Researcher: The target is competence protein ComFB from Paenibacillaceae: MVRNLMEEIVKQCLDEMMGAQESLKGCDVKTQDDIMAIALNSLPPKYVSSLQGEMFIKAQAQQMKPEVYRELSLAAEKVLNYSRKSEFQQPSE

The starting antibody Fv, numbered sequentially along each chain, is: VH: EVQLQQSGAELVRPGASVKLSCTASGFTFTNAFIHWVKQRPEQGLEWIGRIDPNDGHTEYDPSFQGKATITADTSSNTAYLELSSLTSEDTAVYYCTRSELLQPGYFDYWGQGTSVTVSS VL: DIQMTQSPASLSASVGETVTITCRASGNIRGALAWYQQKQGKSPQLLVYNANKLADGVPSRFSGSGSGTQYSLKINSLQPEDFGSYYCQHSYLTPPYTFGGGTKLEVK

The predicted pose of the binder on its target:
């Protein structure tokens, strides 16, 4: 089955980012999904179709992390800034 | 051992430009953000801007737009701050500092500072 | 843009005393706050990040606290090397990452 291993790598790095930044604690699933979508669209996919391909890409995962961290940081800035603007523009409950 | 080594003191005339350097060692230069911070005599710290050395993208405090230009050279692991049209208000110590990619707003290592004096 | 208001601007204290410096943000920064120490003639050094986490090598007599818009740095049992200036700084959302006005801690 063909799948994109970058999704797993990005999710792992997102969890690291959420643990590293106090302001991101408690970030809901929708916000996490928006951050991941922006980051994944800015990163090259890593499609695999075999266990051998999977092990090859996973062996390179540490080298990929700086690029993933950068894209996640930039994505989080975009998503959280939009969430703040949307919150300010919404009527009170 | 992370180090940011800054260029030496500058004495310059008003209206001139100056370019300060900050050379990184002990970490992968493209795996961090580099920031510049201004400190005038008897004043606090002012964030000028940052660069992502990986692609050269910059962000600036609006008050430094048109005054400051930040660049980086990955072949020499060096970031630069250029200040144009110098006035006495630009007399300050300028620091380079870095942040990690996952914590982009915390400045964990600082250069020693470069003194710029604008005098006629 | 979030403004950081730091107080007091200056403080005199003796070795062995406990001091507290405060920082107020103009909006909720959700704990995205750092404290820096700058000794005279030296570069700033990170003391605290994420409001209450000590940077590597920082003595446990330093502690940060706070949430929302109100934050504090506490220094227990001042040592001679603790005199100097202290700055808070927010890292919330996007730049600019602004600093408080600073607190100069002087020996009494």

Modeller: None of these binders has been made or assayed, so every structure and binding effect is a prediction.

Researcher: The first trial pairs H:L101V with L:A32Q, where H: and L: mark the binder's heavy and light chains and unprefixed residues are the target's. H:L101 rests against P66, Y69 and R70, while L:A32 grazes S23. What happens?

Modeller: Predicted affinity falls sharply, and no reliable pose emerges. Valine may be too short for that patch, or glutamine too large beside S23. The starting design remains the template, our running best.

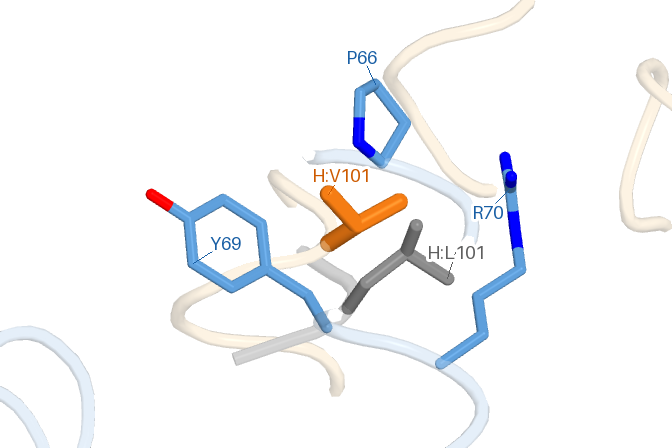
H:L101V beside P66, Y69 and R70, with the old side chain gray, the new one orange and target residues blue. These views use one predicted model apiece and draw its polar contacts as dashes; the description keeps to bonds found in a majority of the models.

Researcher: What about H:N31F with L:A32F? H:N31 lies against P66, and L:A32 skims S23.

Modeller: The pair is predicted to be very harmful, leaving the binder's placement uncertain. Either ring could be too bulky for a site that held a small residue.

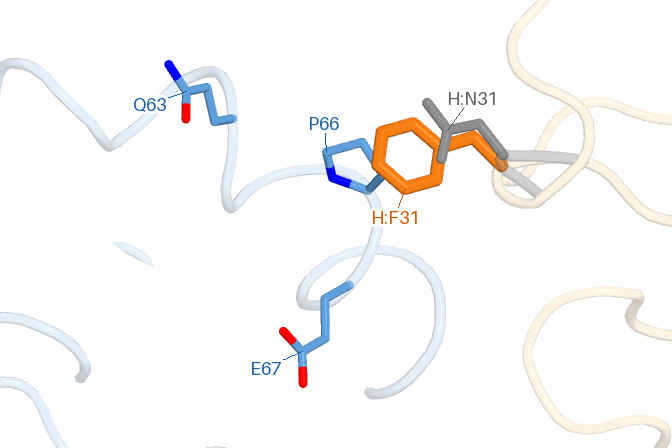
H:N31F overlaid on the earlier pose, near Q63, P66 and E67.

Researcher: Next come H:R50N and L:N28W. H:R50 forms a salt bridge with E77, and L:N28 has no lasting target contact.

Modeller: They are predicted to destabilize the complex greatly, with no dependable pose. Losing the charge pair may matter in this template, but the tryptophan could also be responsible.

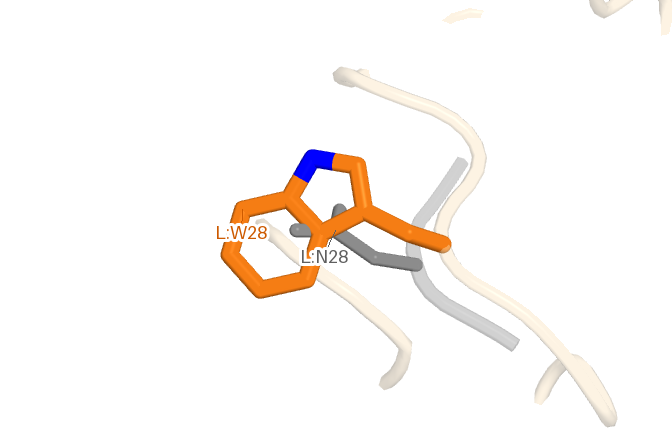
L:N28W overlaid on the earlier pose, with no target residue close enough to draw.

Researcher: And H:N54E alone, where the asparagine leans on R70?

Modeller: Predicted affinity drops steeply, and the binder finds no settled position. An acid beside an arginine looks attractive, so the contacts don't explain this. Possibly it overloads a loop already carrying the acidic H:D52 and H:D55.

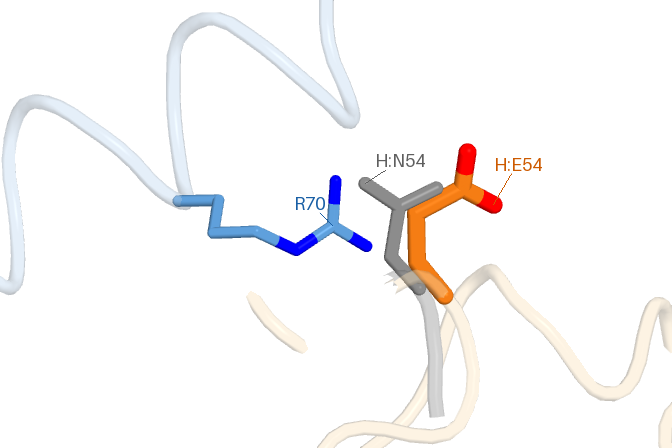
H:N54E beside R70.

Researcher: Take H:L102V with L:N50L. H:L102 touches E16, M17 and Y69, and its backbone hydrogen-bonds to Q21. L:N50 sits against E22 and hydrogen-bonds to the backbone of A20 and E22.

Modeller: This is predicted to be very harmful, with no trustworthy pose. A leucine side chain cannot make the hydrogen bonds of L:N50, a plausible cause, though this trial doesn't separate the substitutions.

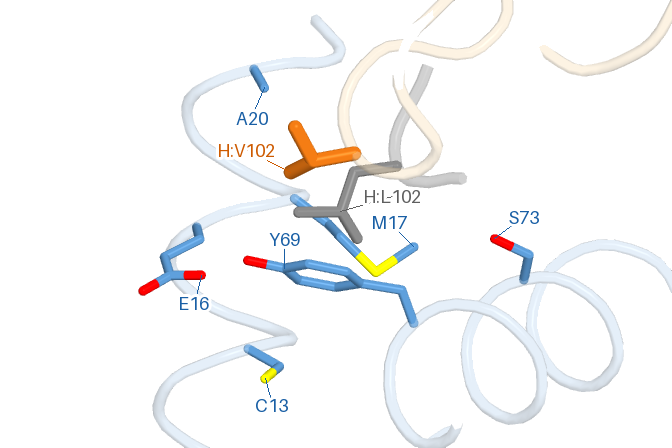
H:L102V among C13, E16, M17, A20, Y69 and S73.

Researcher: How about H:F33W and H:Q103N? H:F33 makes no consistent contact, and H:Q103 rests on A20.

Modeller: Together they are predicted to stabilize the complex, and both enter the template. H:W33 reaches L74, and H:N103 hydrogen-bonds to the A20 backbone. The larger ring may fill a gap while the shorter amide lines up better, and either could account for the gain.

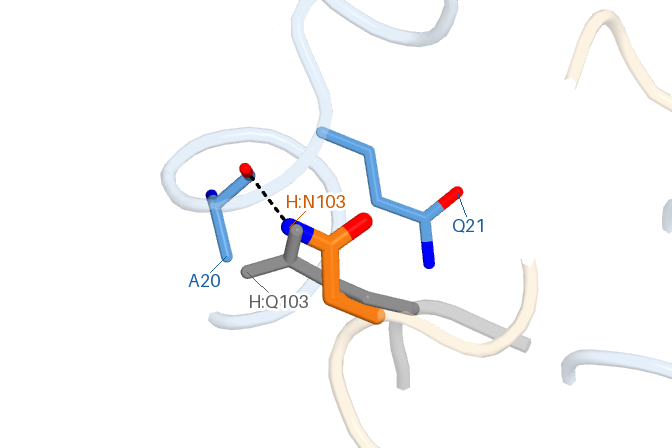
H:Q103N beside A20 and Q21.

Researcher: Suppose H:N103Q restores the glutamine, alongside L:L93K. H:N103 has that bond to A20, and L:L93 lies against L80.

Modeller: Predicted affinity falls a long way, and the pose becomes unreliable. The longer amide may miss the bond, and lysine brings charge to a hydrophobic contact.

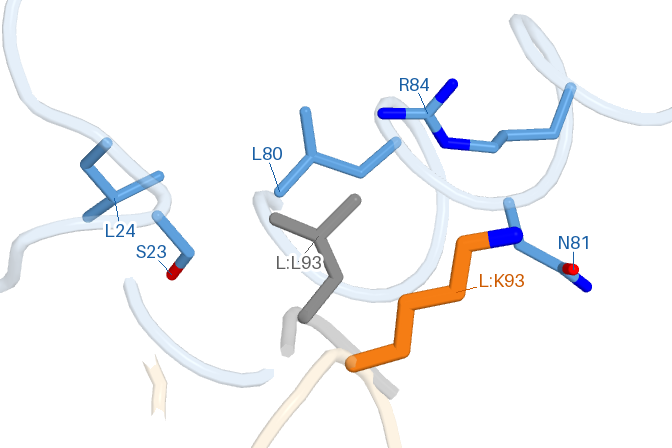
L:L93K near S23, L24, L80, N81 and R84.

Researcher: What does H:L102V do by itself? The leucine now contacts E16, M17, A20 and Y69, with its backbone bonded to Q21.

Modeller: It is predicted to be very helpful and joins the template. Valine keeps those contacts while the pose shifts: H:W33 and H:H57 meet R70, and H:N103 settles against A20. The H:R50 salt bridge to E77 goes, as do the packing of H:N31 against P66 and of H:D52 against R70. A shorter side chain may let the binder seat better. This casts suspicion on L:N50L in the earlier pairing, although the template has changed since.

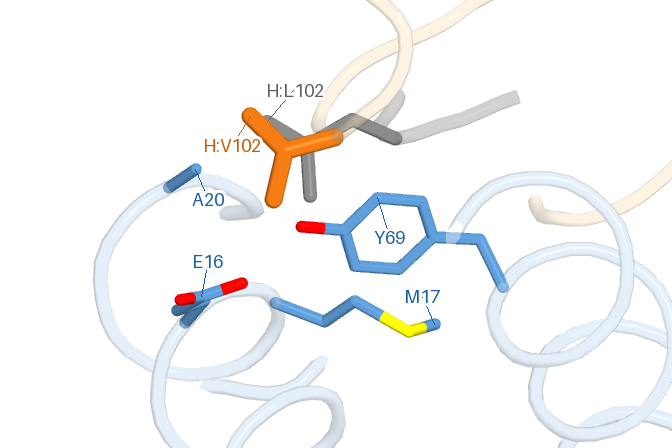
H:L102V among E16, M17, A20 and Y69.

Researcher: Now consider H:D52N with L:N50Y. H:D52 has a salt bridge to R70, and L:N50 still bonds to the backbone of A20 and E22.

Modeller: The complex is predicted to be strongly destabilized, with no clear pose. One substitution removes a charge, and the other puts a large ring where a small amide fitted. Their shares are unknown.

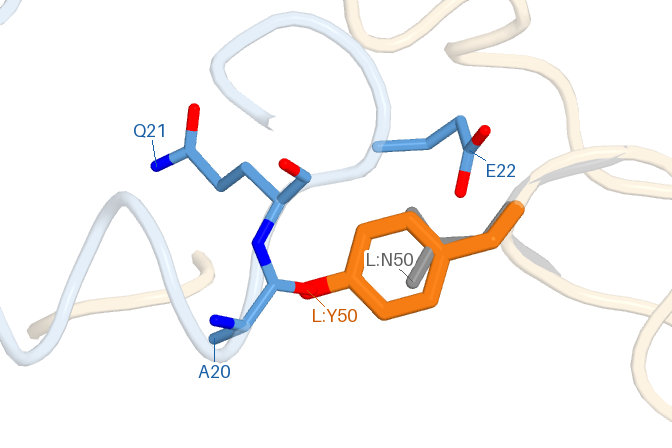
L:N50Y overlaid on the earlier pose, beside A20, Q21 and E22.

Researcher: And H:N103I with L:L93S? H:N103 touches A20 and Q21 and bonds to the A20 backbone. L:L93 now nestles against L24, A76 and E77.

Modeller: A large fall in affinity is predicted. Isoleucine keeps the packing without the hydrogen bond, and serine only brushes E77, L80, N81 and R84. The pose moves, parting H:H57 from R70 and H:V102 from A20. Both the lost bond and the lost hydrophobic bulk probably contribute.

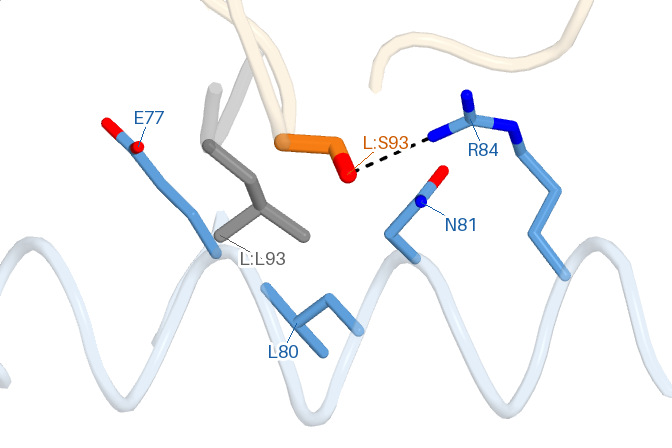
L:L93S near E77, L80, N81 and R84, with the old binder overlaid on the new pose.

Researcher: Another trial combines H:D52N and H:V102T. The aspartate pairs with R70, and the valine sits among E16, M17, A20 and Y69.

Modeller: That is predicted to be very harmful, and no convincing pose appears. Threonine has valine's shape but brings a hydroxyl to a largely nonpolar site. However, H:D52N also featured in an earlier predicted loss, so it may be the cause.

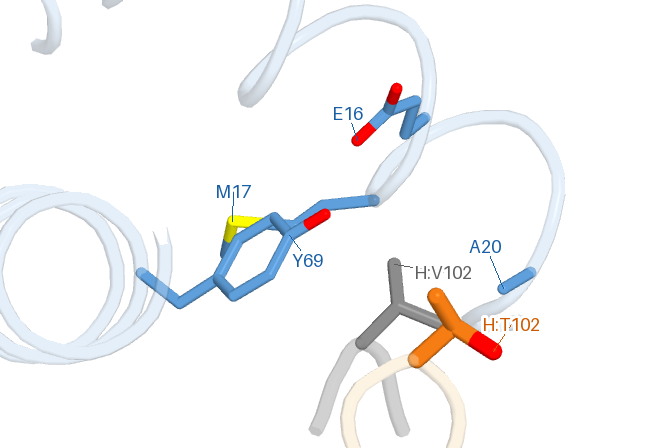
H:V102T overlaid on the earlier pose, among E16, M17, A20 and Y69.

Researcher: What of H:D52Y with L:Y92I? H:D52 has its R70 salt bridge, and L:Y92 lies against S23.

Modeller: Predicted affinity rises, and the template takes both. H:Y52 rests on P66, while L:I92 only skims S23 and L:R30 gains a hydrogen bond to the S23 backbone. H:D55 also loses a salt bridge to R70, so these charge pairs appear dispensable. Ring packing on proline may compensate, or the smaller L:I92 may make room for L:R30.

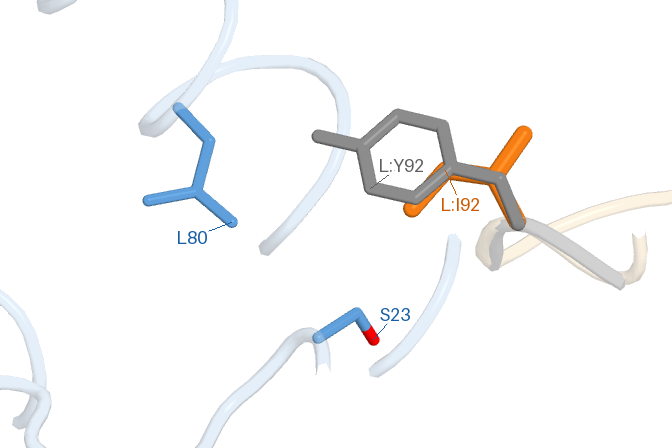
L:Y92I near S23 and L80.

Researcher: Next are L:G31P and L:N50H. The glycine grazes E22, and the asparagine bonds to the backbone of A20 and E22.

Modeller: They are predicted to destabilize the complex badly. Proline still grazes E22, while histidine touches Q21 and E22 but keeps only the bond to A20. In a shifted pose, H:N103 trades A20 for a bond to Q21, and H:V102 leaves M17. New contacts, including an L:K53 salt bridge to E22, apparently cannot compensate. Histidine's bulk or proline's rigidity could drive the shift.

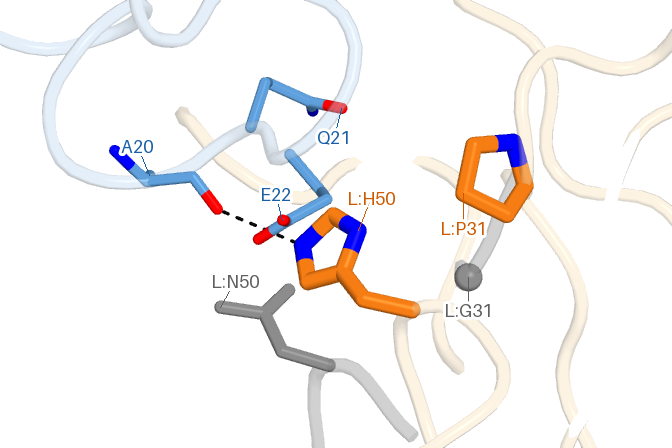
L:N50H and L:G31P near A20, Q21 and E22.

Researcher: How do H:D55H and L:R30M fare? H:D55 hardly reaches R70. L:R30 touches S23 and L80, and bonds to the S23 backbone through both its own backbone and its side chain.

Modeller: The pair is predicted to be harmful. Histidine just brushes Q63. Methionine touches S23 and Y82 and keeps the backbone bond, but loses the side-chain bond and L80, which may explain the decline.

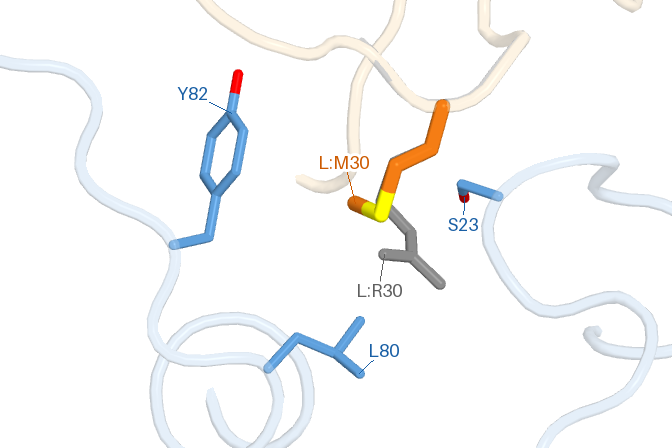
L:R30M near S23, L80 and Y82.

Researcher: And H:N54Q with L:R30N? H:N54 now grazes Q63, and L:R30 holds S23 and L80 as before.

Modeller: Predicted affinity falls. Glutamine finds no stable contact. L:N30 touches and bonds to both S23 and Y82, but loses L80 and the backbone-to-backbone bond. Polarity alone may not replace arginine's reach.

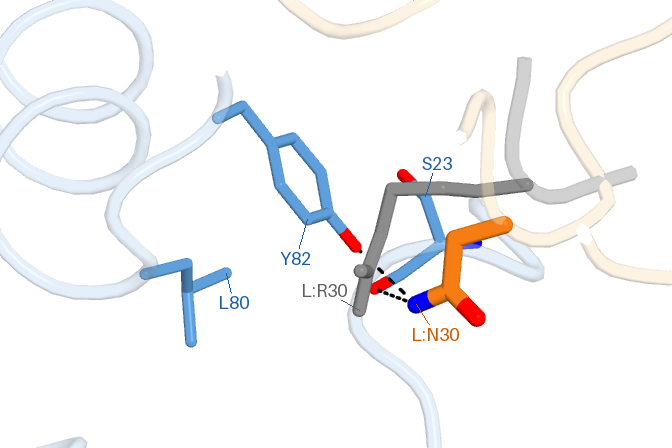
L:R30N near S23, L80 and Y82.

Researcher: What about H:V102P alone? The valine contacts E16, M17, A20 and Y69, with a backbone bond to Q21.

Modeller: It is predicted to be very harmful. All those contacts persist, so they don't explain the result. Proline may strain the loop.

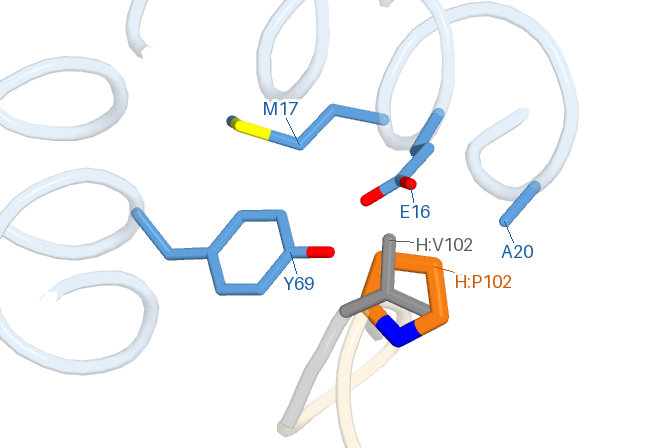
H:V102P among E16, M17, A20 and Y69.

Researcher: Then take H:R50Q with L:R30I. H:R50 now only skims R70, while L:R30 bonds to S23 and touches L80.

Modeller: Predicted affinity drops markedly. Glutamine makes no regular contact, and isoleucine touches S23 without either hydrogen bond. The L:N28 backbone gains a bond to Y82, but L:N50 loses its bond to E22. The weakened backbone bonding is a likely cause, though H:R50Q may contribute.

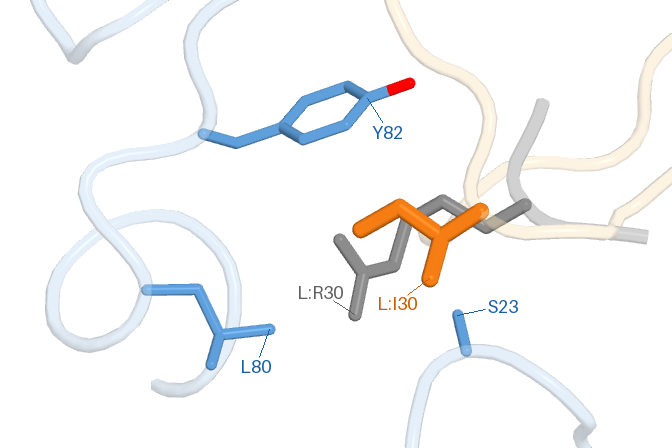
L:R30I near S23, L80 and Y82.

Researcher: And H:Y52F, where the tyrosine rests on P66?

Modeller: It is predicted to destabilize the complex. Phenylalanine also rests on P66, so the hydroxyl seems to matter for a reason the contacts don't reveal.

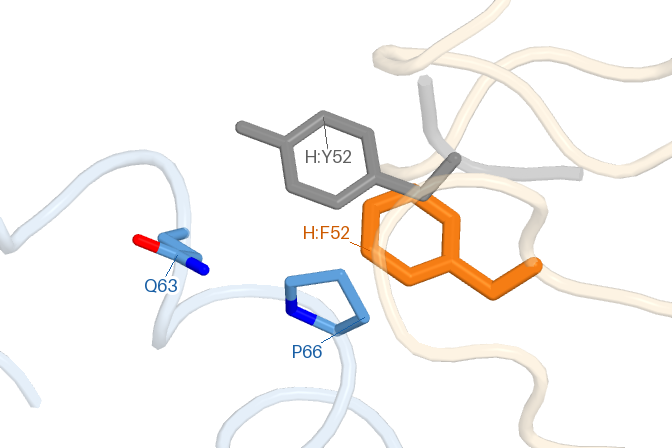
H:Y52F near Q63 and P66.

Researcher: Which design comes out best overall?

Modeller: The template carrying H:F33W, H:D52Y, H:L102V, H:Q103N and L:Y92I is predicted to bind far better than the start, with a confidently modelled interface.

Its sequence is: VH: EVQLQQSGAELVRPGASVKLSCTASGFTFTNAWIHWVKQRPEQGLEWIGRIYPNDGHTEYDPSFQGKATITADTSSNTAYLELSSLTSEDTAVYYCTRSELVNPGYFDYWGQGTSVTVSS VL: DIQMTQSPASLSASVGETVTITCRASGNIRGALAWYQQKQGKSPQLLVYNANKLADGVPSRFSGSGSGTQYSLKINSLQPEDFGSYYCQHSILTPPYTFGGGTKLEVK

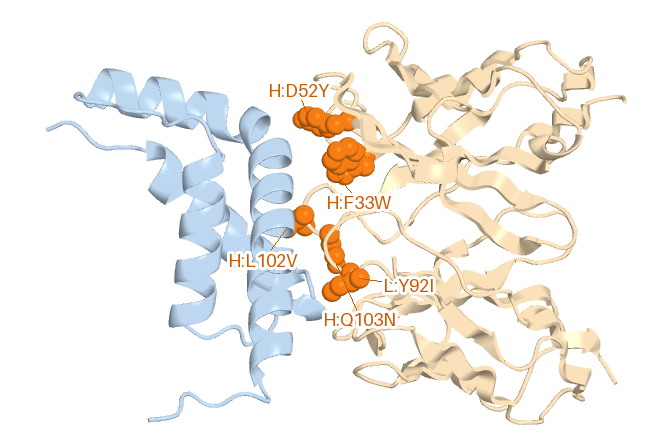
The final complex, with the target pale blue, the binder pale orange and changed side chains as orange spheres.

Researcher: What does this target want from a binder?

Modeller: The predictions favor close nonpolar packing on its helices. H:V102 fits among E16, M17, A20 and Y69, H:L101 covers P66 and Y69, and L:L93 meets L24, A76 and E77. Aromatics suit P66 and R70, with tyrosine at H:52 and tryptophan at H:33, supported by H:H57.

They also favor hydrogen bonds to the target backbone from A20 to S23, made by the short amides H:N103 and L:N50 and the long L:R30. At the edges, H:N31 bonds to Q62 and L:T94 to E77.

The things to avoid are proline at H:102, glutamate at H:54 and phenylalanine in place of H:Y52, each judged alone. Replacing L:N50, L:R30, L:L93 or H:N103, or enlarging L:A32, also looks unfavorable, though only paired substitutions support that. Salt bridges seem a poor guide here, since the best predicted design does without its original ones.